Engineer: The target is a PrcB family protease complex subunit from Virgibacillus: MSDKLAFQKTKVDAAPDNVQEWIRQNRSKQQNKVFRENGKTYVVILLGQKTTGGYNVEMEQIRRAKTENGNSINLVSYSVTEPEQGSINIQVLTYPMAIAVLDGEVKGEFQFKRKKNGEK

The starting design is a 91-residue minibinder: SEKRRFKKVAEILSKVLKSARTNSPAAKRLMKKLLEAVKKKDSVEEARKYLKKLKEENKDNPIAYQVIEDFENYFENAIFDYMDEIRKALQ

In silico complex, binder last:
């Protein structure tokens, strides 16, 4: 019995117009949002504007979970790669983001958890 | 047309890469090779497939993997910037 939700990773130009417009307006900000559109659910993670390459956002998992109050939520786990000091540095403005699409208009609140990329 | 969209995207990406400062001449050389290879593709989707395959082929080479991944992100930004140009022109 799996609490994981199936999703596919997609690109901005494959998203509905309202999702694309929201990204255009907000991609310089660190912000997350969920859209329910045409029988699909789009989960968007924006990391905001960066001044170099070396950043990447990966959607790791979406699963049903319960809060301390017993409420059912959809928990999005994601990871972020950041450039290491002394590594390759390419000075280009970037807007790291991830977009997931799920079949159906998934009910309930979405919450986001950033997994730590360990020095560990 | 799809060919014109792709040509415009490639032009945007070329300008970004010309102005990019880097601490790695090897990375810049690879970026230039990636740009030339992408320019030979017929569409955005062909370019995406090519880059995804190339990144997987280099998963055991951290430097190449990072350069290809950065290039993918720059390519996606160029696509987005082109779309923004189109939307502004329709206002």

What does the site look like?

Analyst: The binder's fourth helix runs from the target's Gly53 to Asn56 stretch to a charged patch around target Asp13, Arg24 and Arg27. The binder's loop at residues 21 to 24 lies alongside a target loop bearing Ile88, Ile90 and Val92. Nothing here is measured; all structures and effects on binding are a model's predictions.

Engineer: Take binder asparagine 23 to leucine. That loop residue hydrogen bonds to the backbone of target Ser87 and Asn89 and touches target Ile88. Is predicted binding up, down or flat?

Analyst: Far down, and the binder can no longer be placed reliably. Leucine's side chain cannot hydrogen bond, which probably loosens the pairing of the loops.

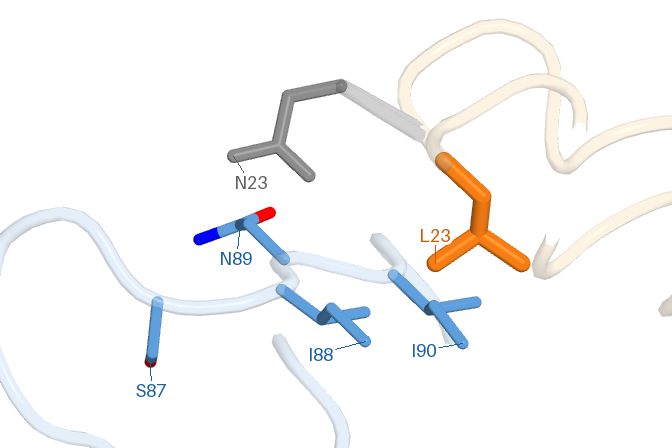
Asparagine 23 to leucine, overlaid on the earlier pose by target Ser87 to Ile90, with the old side chain gray, the new orange and target residues blue. Each close-up shows one of several predicted models, with close polar atoms joined by dashes; a bond that most other predictions lack is treated as absent in the text.

Engineer: In the fourth helix, Glu69 rests against target Asn56. What is your verdict on glutamate 69 to tyrosine: help, hindrance or neither?

Analyst: A predicted hindrance. Tyrosine keeps the contact and adds a hydrogen bond to that asparagine, so the contacts don't explain the loss.

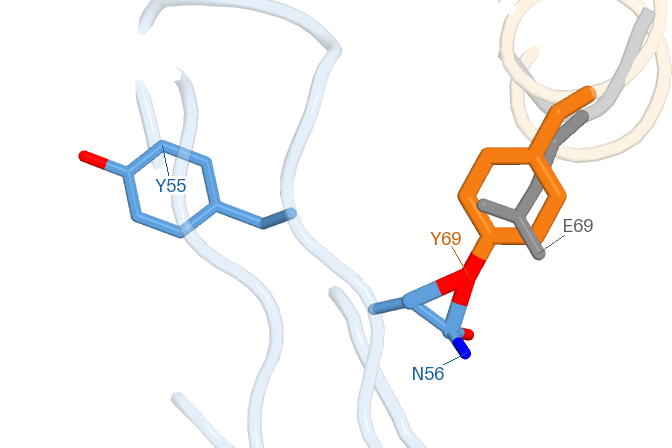
Glutamate 69 to tyrosine, with target Tyr55 and Asn56.

Engineer: If asparagine 23 to serine were built, changing that same backbone-bonding residue, would it beat the best design so far?

Analyst: Probably not; it is predicted to fall short. Serine makes no lasting contact here, perhaps because its shorter side chain reaches the target less easily.

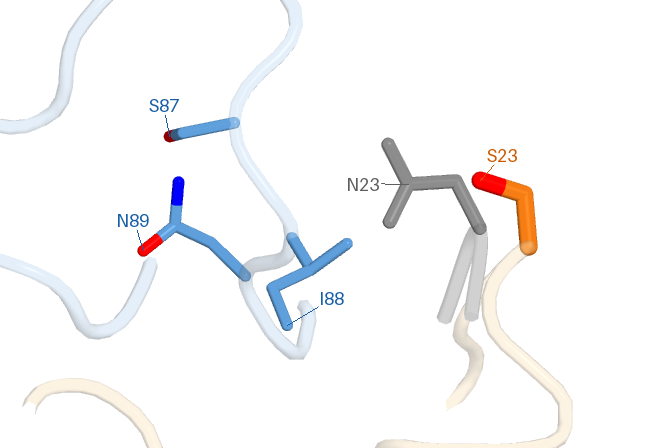
Asparagine 23 to serine, with target Ser87, Ile88 and Asn89.

Engineer: Met31, in the second helix, packs against target Ile90. Up, down or flat for methionine 31 to glutamate?

Analyst: Sharply down in the prediction, with no dependable binding arrangement. Burying a charge against isoleucine is likely costly.

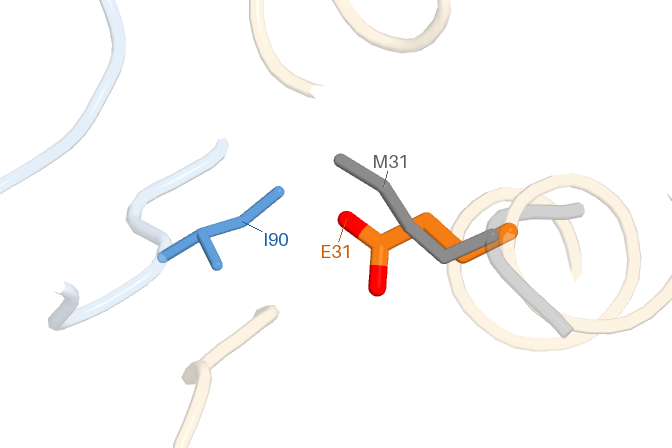
Methionine 31 to glutamate, superimposed on the earlier pose near target Ile90.

Engineer: Now asparagine 23 to leucine with aspartate 84 to glutamate. Besides Asn23's loop bonds, this involves the fourth helix's salt bridge from Asp84 to target Arg24. Help or hindrance?

Analyst: A large predicted hindrance. Glu84 keeps the bridge, but Leu23 trades the hydrogen bonds for contact with target Ile90, and binder Ala27 and Gln66 lose target Ile88. Leucine is the likely cause, since it does similar damage alone.

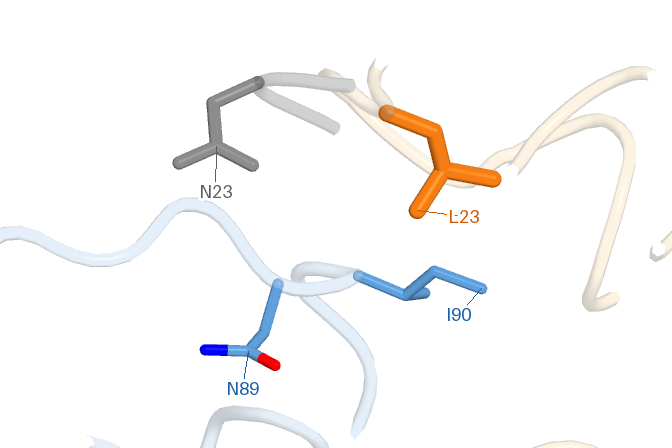
Asparagine 23 to leucine near target Asn89 and Ile90, with the old binder overlaid on the new pose.

Engineer: Would asparagine 23 to valine, again at the residue bonded to the target loop, come out ahead?

Analyst: Probably not; it is predicted to fall far short, without a trustworthy pose. Like leucine, valine offers the target's backbone no polar side chain.

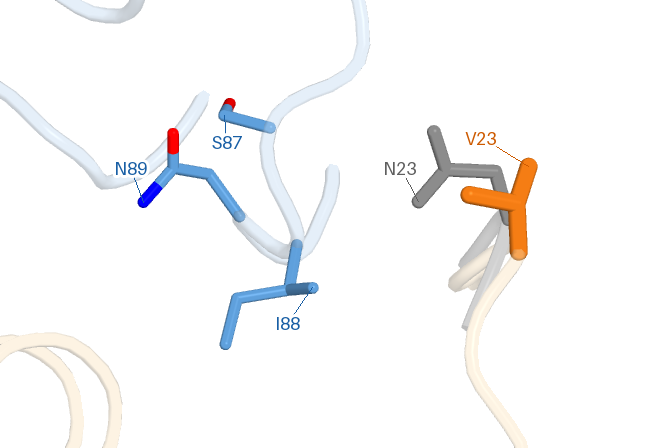
Asparagine 23 to valine, with target Ser87, Ile88 and Asn89.

Engineer: Tyr74, in the fourth helix, touches target Gly53, Ile90, Val92 and Thr94. Where does binding go with tyrosine 74 to leucine?

Analyst: Up, by prediction, making this the best design so far. Leucine touches only target Val92, which binder Val16 no longer contacts. With fewer contacts, the gain may come from a smaller nonpolar side chain fitting more comfortably.

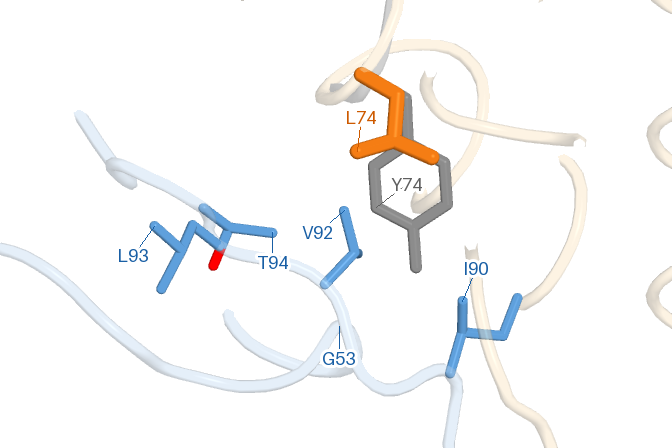
Tyrosine 74 to leucine, with target Gly53, Ile90, Val92 and Thr94.

Engineer: On that design, consider arginine 48 to glutamine with asparagine 73 to glutamate. Arg48, in the third helix, touches target Lys11 and forms a salt bridge with target Asp13; Asn73 bonds to target Tyr55's backbone. Your verdict?

Analyst: A major hindrance, as modelled. Gln48 manages only a hydrogen bond to the aspartate, while Glu73 rests on target Thr94 instead, and binder Glu69 loses target Asn56. Either lost anchor could be responsible.

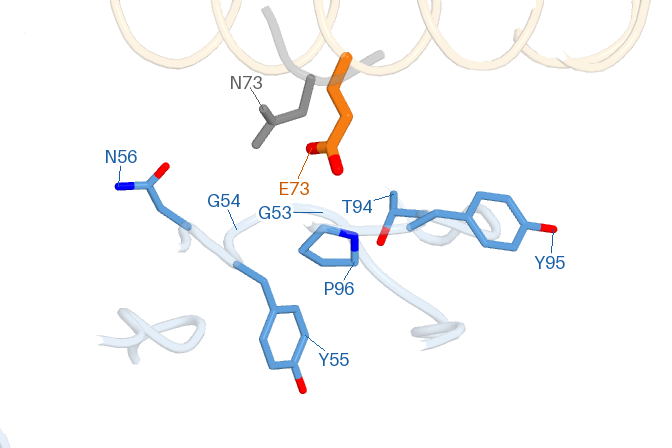
Asparagine 73 to glutamate, with target Gly53 to Asn56 and Thr94 to Pro96.

Engineer: Would glutamine 66 to leucine with asparagine 77 to glutamine win? In the fourth helix, Gln66 bonds to target Ile88's backbone, while Asn77 only grazes target Arg27 and Leu93 to Tyr95.

Analyst: Probably not; they're predicted to be even. Leu66 packs against that isoleucine, and Gln77 reaches the backbone of target Leu93 and Tyr95. Binder Glu69 and Asn73 lose hydrogen bonds, so the changes may cancel.

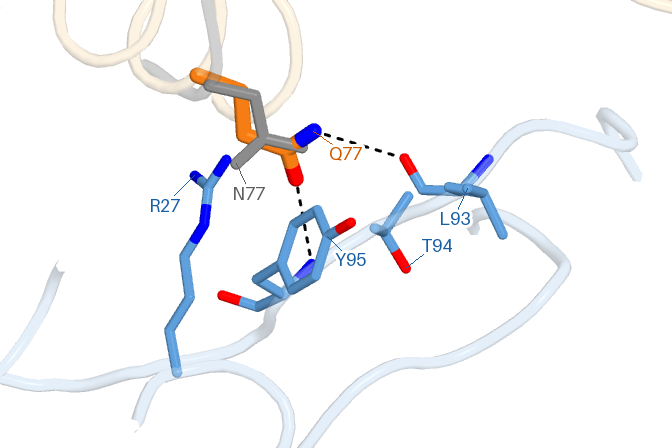
Asparagine 77 to glutamine, with target Arg27 and Leu93 to Tyr95.

Engineer: Next, threonine 22 to valine with asparagine 23 to serine. Both old residues bond to target Asn89's backbone, and Thr22 touches target Ile90. Up, down or flat?

Analyst: Flat, in the prediction. Val22 keeps the isoleucine contact, and this time Ser23 does bond to target Asn89. Serine can apparently serve in some settings, though either Val22 or the inherited Leu74 could make the difference.

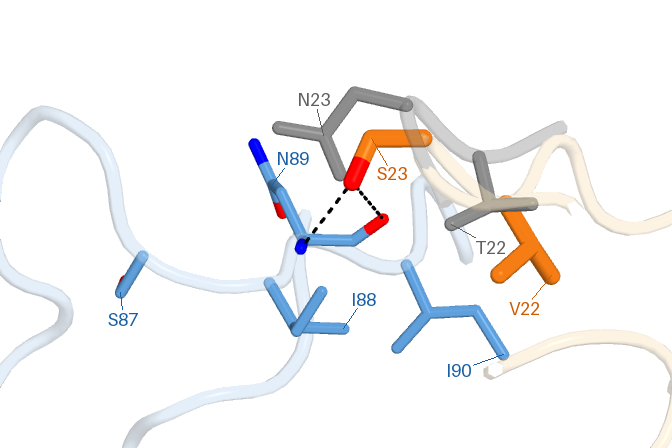
Threonine 22 to valine and asparagine 23 to serine, with target Ser87 to Ile90.

Engineer: How do you judge alanine 27 to isoleucine with glutamate 69 to glutamine? Ala27, in the second helix, touches target Ile88, and Glu69 currently hydrogen bonds to target Asn56.

Analyst: A predicted help, and the pair is carried forward. Both keep their partners, though Gln69 only packs. Binder Asn73 now bonds to target Asn56, and binder Ala20 meets target Ile90 and Val92, while binder Thr22 and Asn23 lose some bonds. Fuller hydrophobic packing or removing a charge could explain it; neither replacement is tested alone.

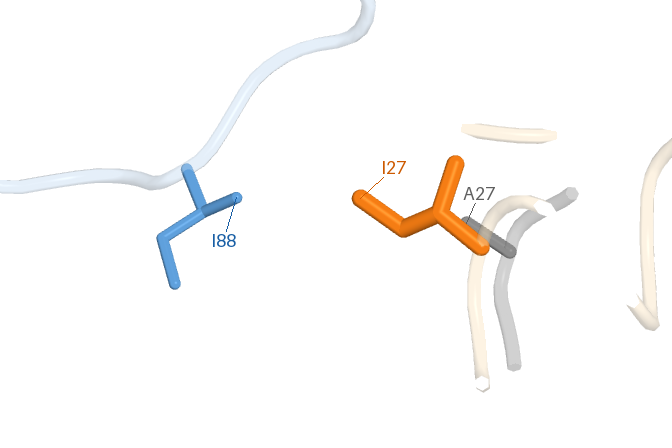
Alanine 27 to isoleucine, with target Ile88.

Engineer: Asp70, in the fourth helix, lies against target Gly53 and bonds to target Gly54's backbone. Would aspartate 70 to leucine beat the best design so far?

Analyst: Probably not; it is expected to fall far behind. Leucine gains contact with target Ile90 and Val92, but the backbone bond goes, as does binder Asn73's bond to target Asn56. The glycine stretch seems to need a small hydrogen bond acceptor.

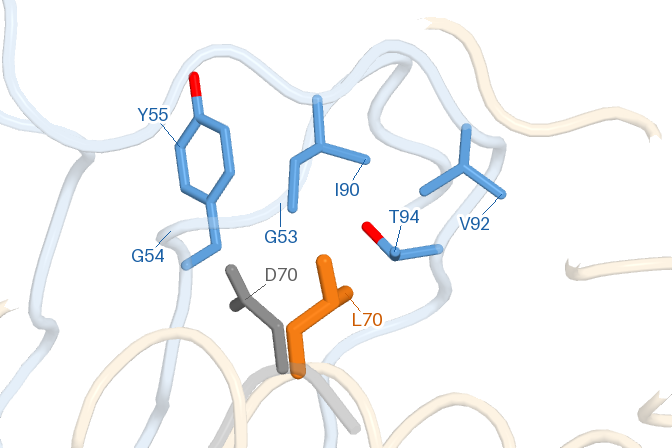
Aspartate 70 to leucine, with target Gly53, Gly54, Ile90 and Val92.

Engineer: Asn77 still only brushes target Arg27 and Tyr95 and their neighbours. Which way for asparagine 77 to aspartate?

Analyst: Predicted binding stays flat. Aspartate forms a salt bridge with the arginine and packs against the tyrosine. The cost of shedding water from the charge may offset the bridge.

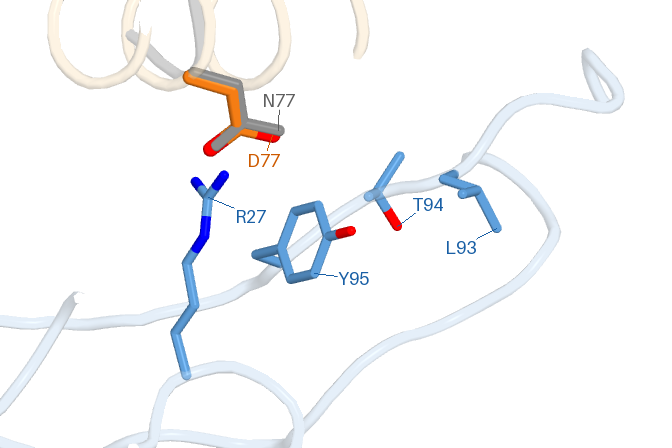
Asparagine 77 to aspartate, with target Arg27 and Leu93 to Tyr95.

Engineer: Your verdict on threonine 22 to tyrosine with glutamate 76 to aspartate? Thr22 now hardly meets the target loop; Glu76, in the fourth helix, touches target Lys11 near the like-charged target Asp13.

Analyst: Neither help nor hindrance, as computed. Tyr22 packs against target Ile90, Asp76 forms a salt bridge with the lysine, and binder Asn23 regains loop contacts. Why these bring no gain is unclear.

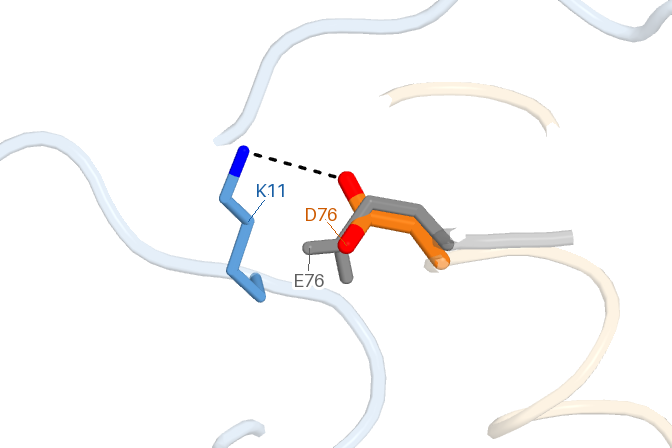
Glutamate 76 to aspartate, with target Lys11.

Engineer: Ser14, in the first helix, has no consistent target contact. Would serine 14 to alanine do better?

Analyst: Probably not; the prediction is a tie. Alanine also stays clear of the target, presumably leaving the interface undisturbed.

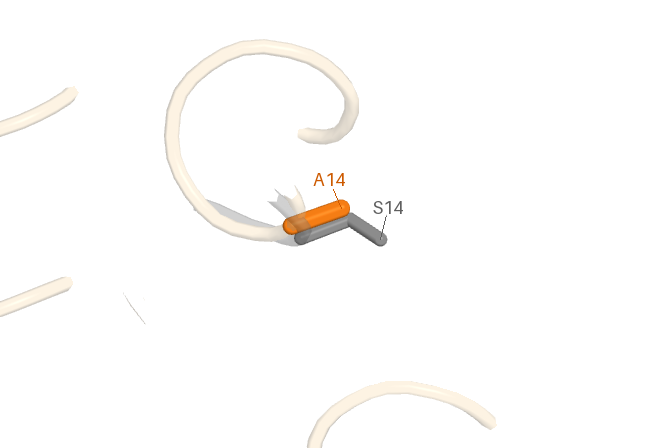
Serine 14 to alanine, with no target residue near enough to draw.

Engineer: Take aspartate 70 to histidine with phenylalanine 80 to alanine. Asp70 holds the target's glycine stretch; Phe80, further along its helix, packs against target Val12, Ile23, Arg24 and Arg27. Up, down or flat?

Analyst: Steeply down in the prediction, with no convincing placement of the binder. Histidine may crowd the glycines and alanine may leave a cavity, but their effects can't be separated.

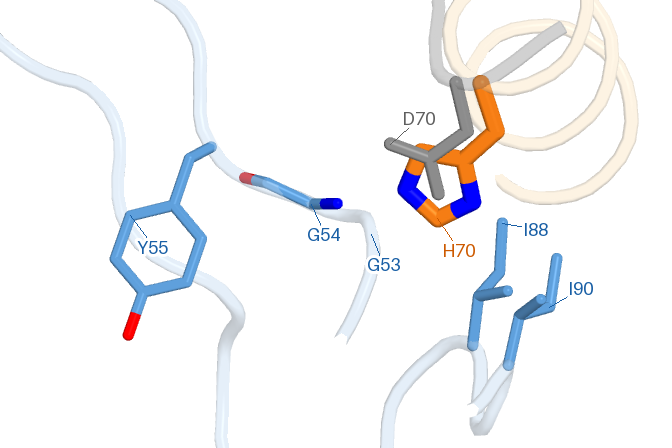
Aspartate 70 to histidine, with target Gly53 to Tyr55, Ile88 and Ile90.

Engineer: And phenylalanine 80 to isoleucine alone, in that same target pocket: help, hindrance or neither?

Analyst: A predicted help, giving a new best design so far. Isoleucine keeps target Val12, Arg24 and Arg27 and exchanges target Ile23 for Met97. Binder Asn77 now engages target Arg27 and Tyr95, and binder Met83 reaches target Val12. A more compact hydrophobic group may let the helix settle closer.

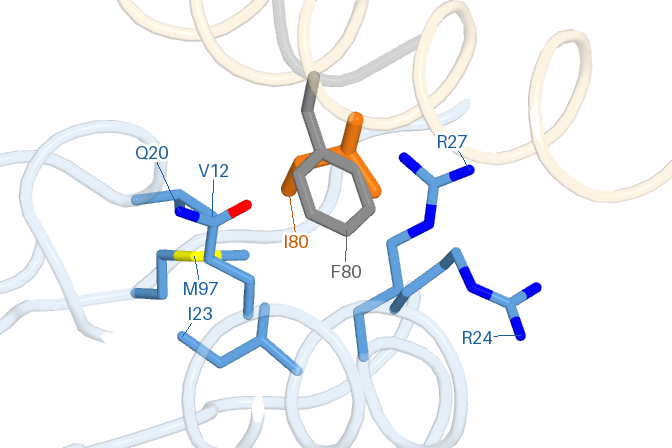
Phenylalanine 80 to isoleucine, with target Val12, Ile23, Arg24, Arg27 and Met97.

Engineer: Binder Arg87, late in the fourth helix, forms a salt bridge with target Glu21 and touches the like-charged target Arg24. Would arginine 87 to lysine pull ahead?

Analyst: Probably not; they're modelled as level. Lysine keeps the bridge and the arginine contact, so either positive side chain seems adequate.

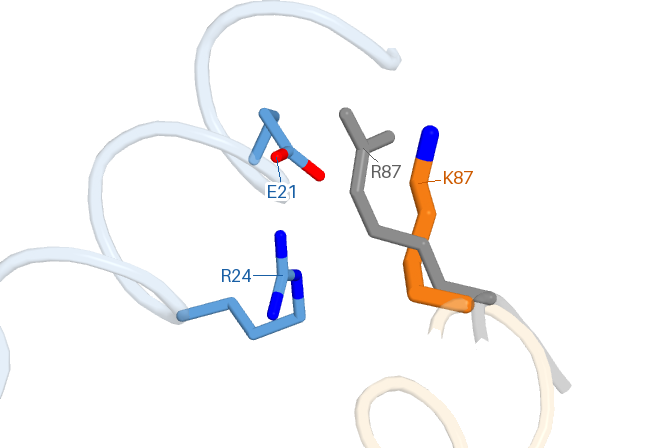
Arginine 87 to lysine, with target Glu21 and Arg24.

Engineer: Which design is best overall?

Analyst: The one combining tyrosine 74 to leucine, alanine 27 to isoleucine, glutamate 69 to glutamine and phenylalanine 80 to isoleucine. It has a confidently modelled interface and is predicted to bind far better than the start: SEKRRFKKVAEILSKVLKSARTNSPAIKRLMKKLLEAVKKKDSVEEARKYLKKLKEENKDNPIAYQVIQDFENLFENAIIDYMDEIRKALQ

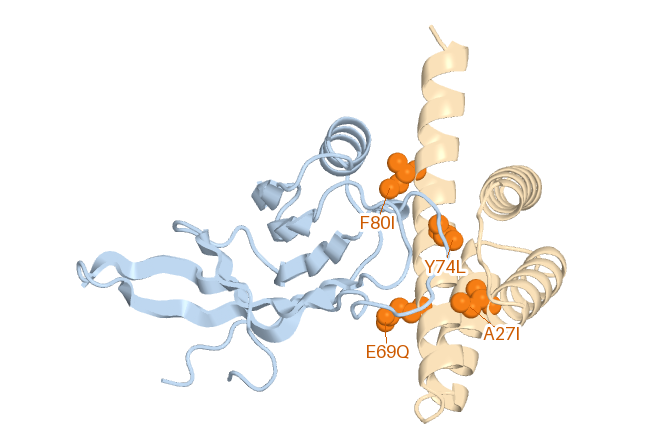
The final complex, with the target pale blue, the binder pale orange and side chains that differ from the start as orange spheres.

Engineer: So what does this target want from a binder?

Analyst: The predictions favor medium-sized hydrophobic side chains over the original aromatic rings at binder 74, against target Val92, and binder 80, against target Val12 and Met97. Binder Met31 and Ile27 cover target Ile90 and Ile88, though Ile27's benefit is seen only together with Gln69.

They also favor polar partners for the target's exposed backbone: binder Asp70 at target Gly54, and asparagine, or in some settings serine, at binder 23, although its contacts vary between designs. Keep binder Arg48 and Asn73, which are costly to replace together. The final design also pairs binder Asp81 and Asp84 with the target's arginines, and a positive residue at binder 87 with target Glu21.

Avoid leucine or valine at binder 23, leucine at 70, glutamate at 31 and tyrosine at 69. Extra hydrogen bonds or salt bridges do not by themselves ensure better predicted binding.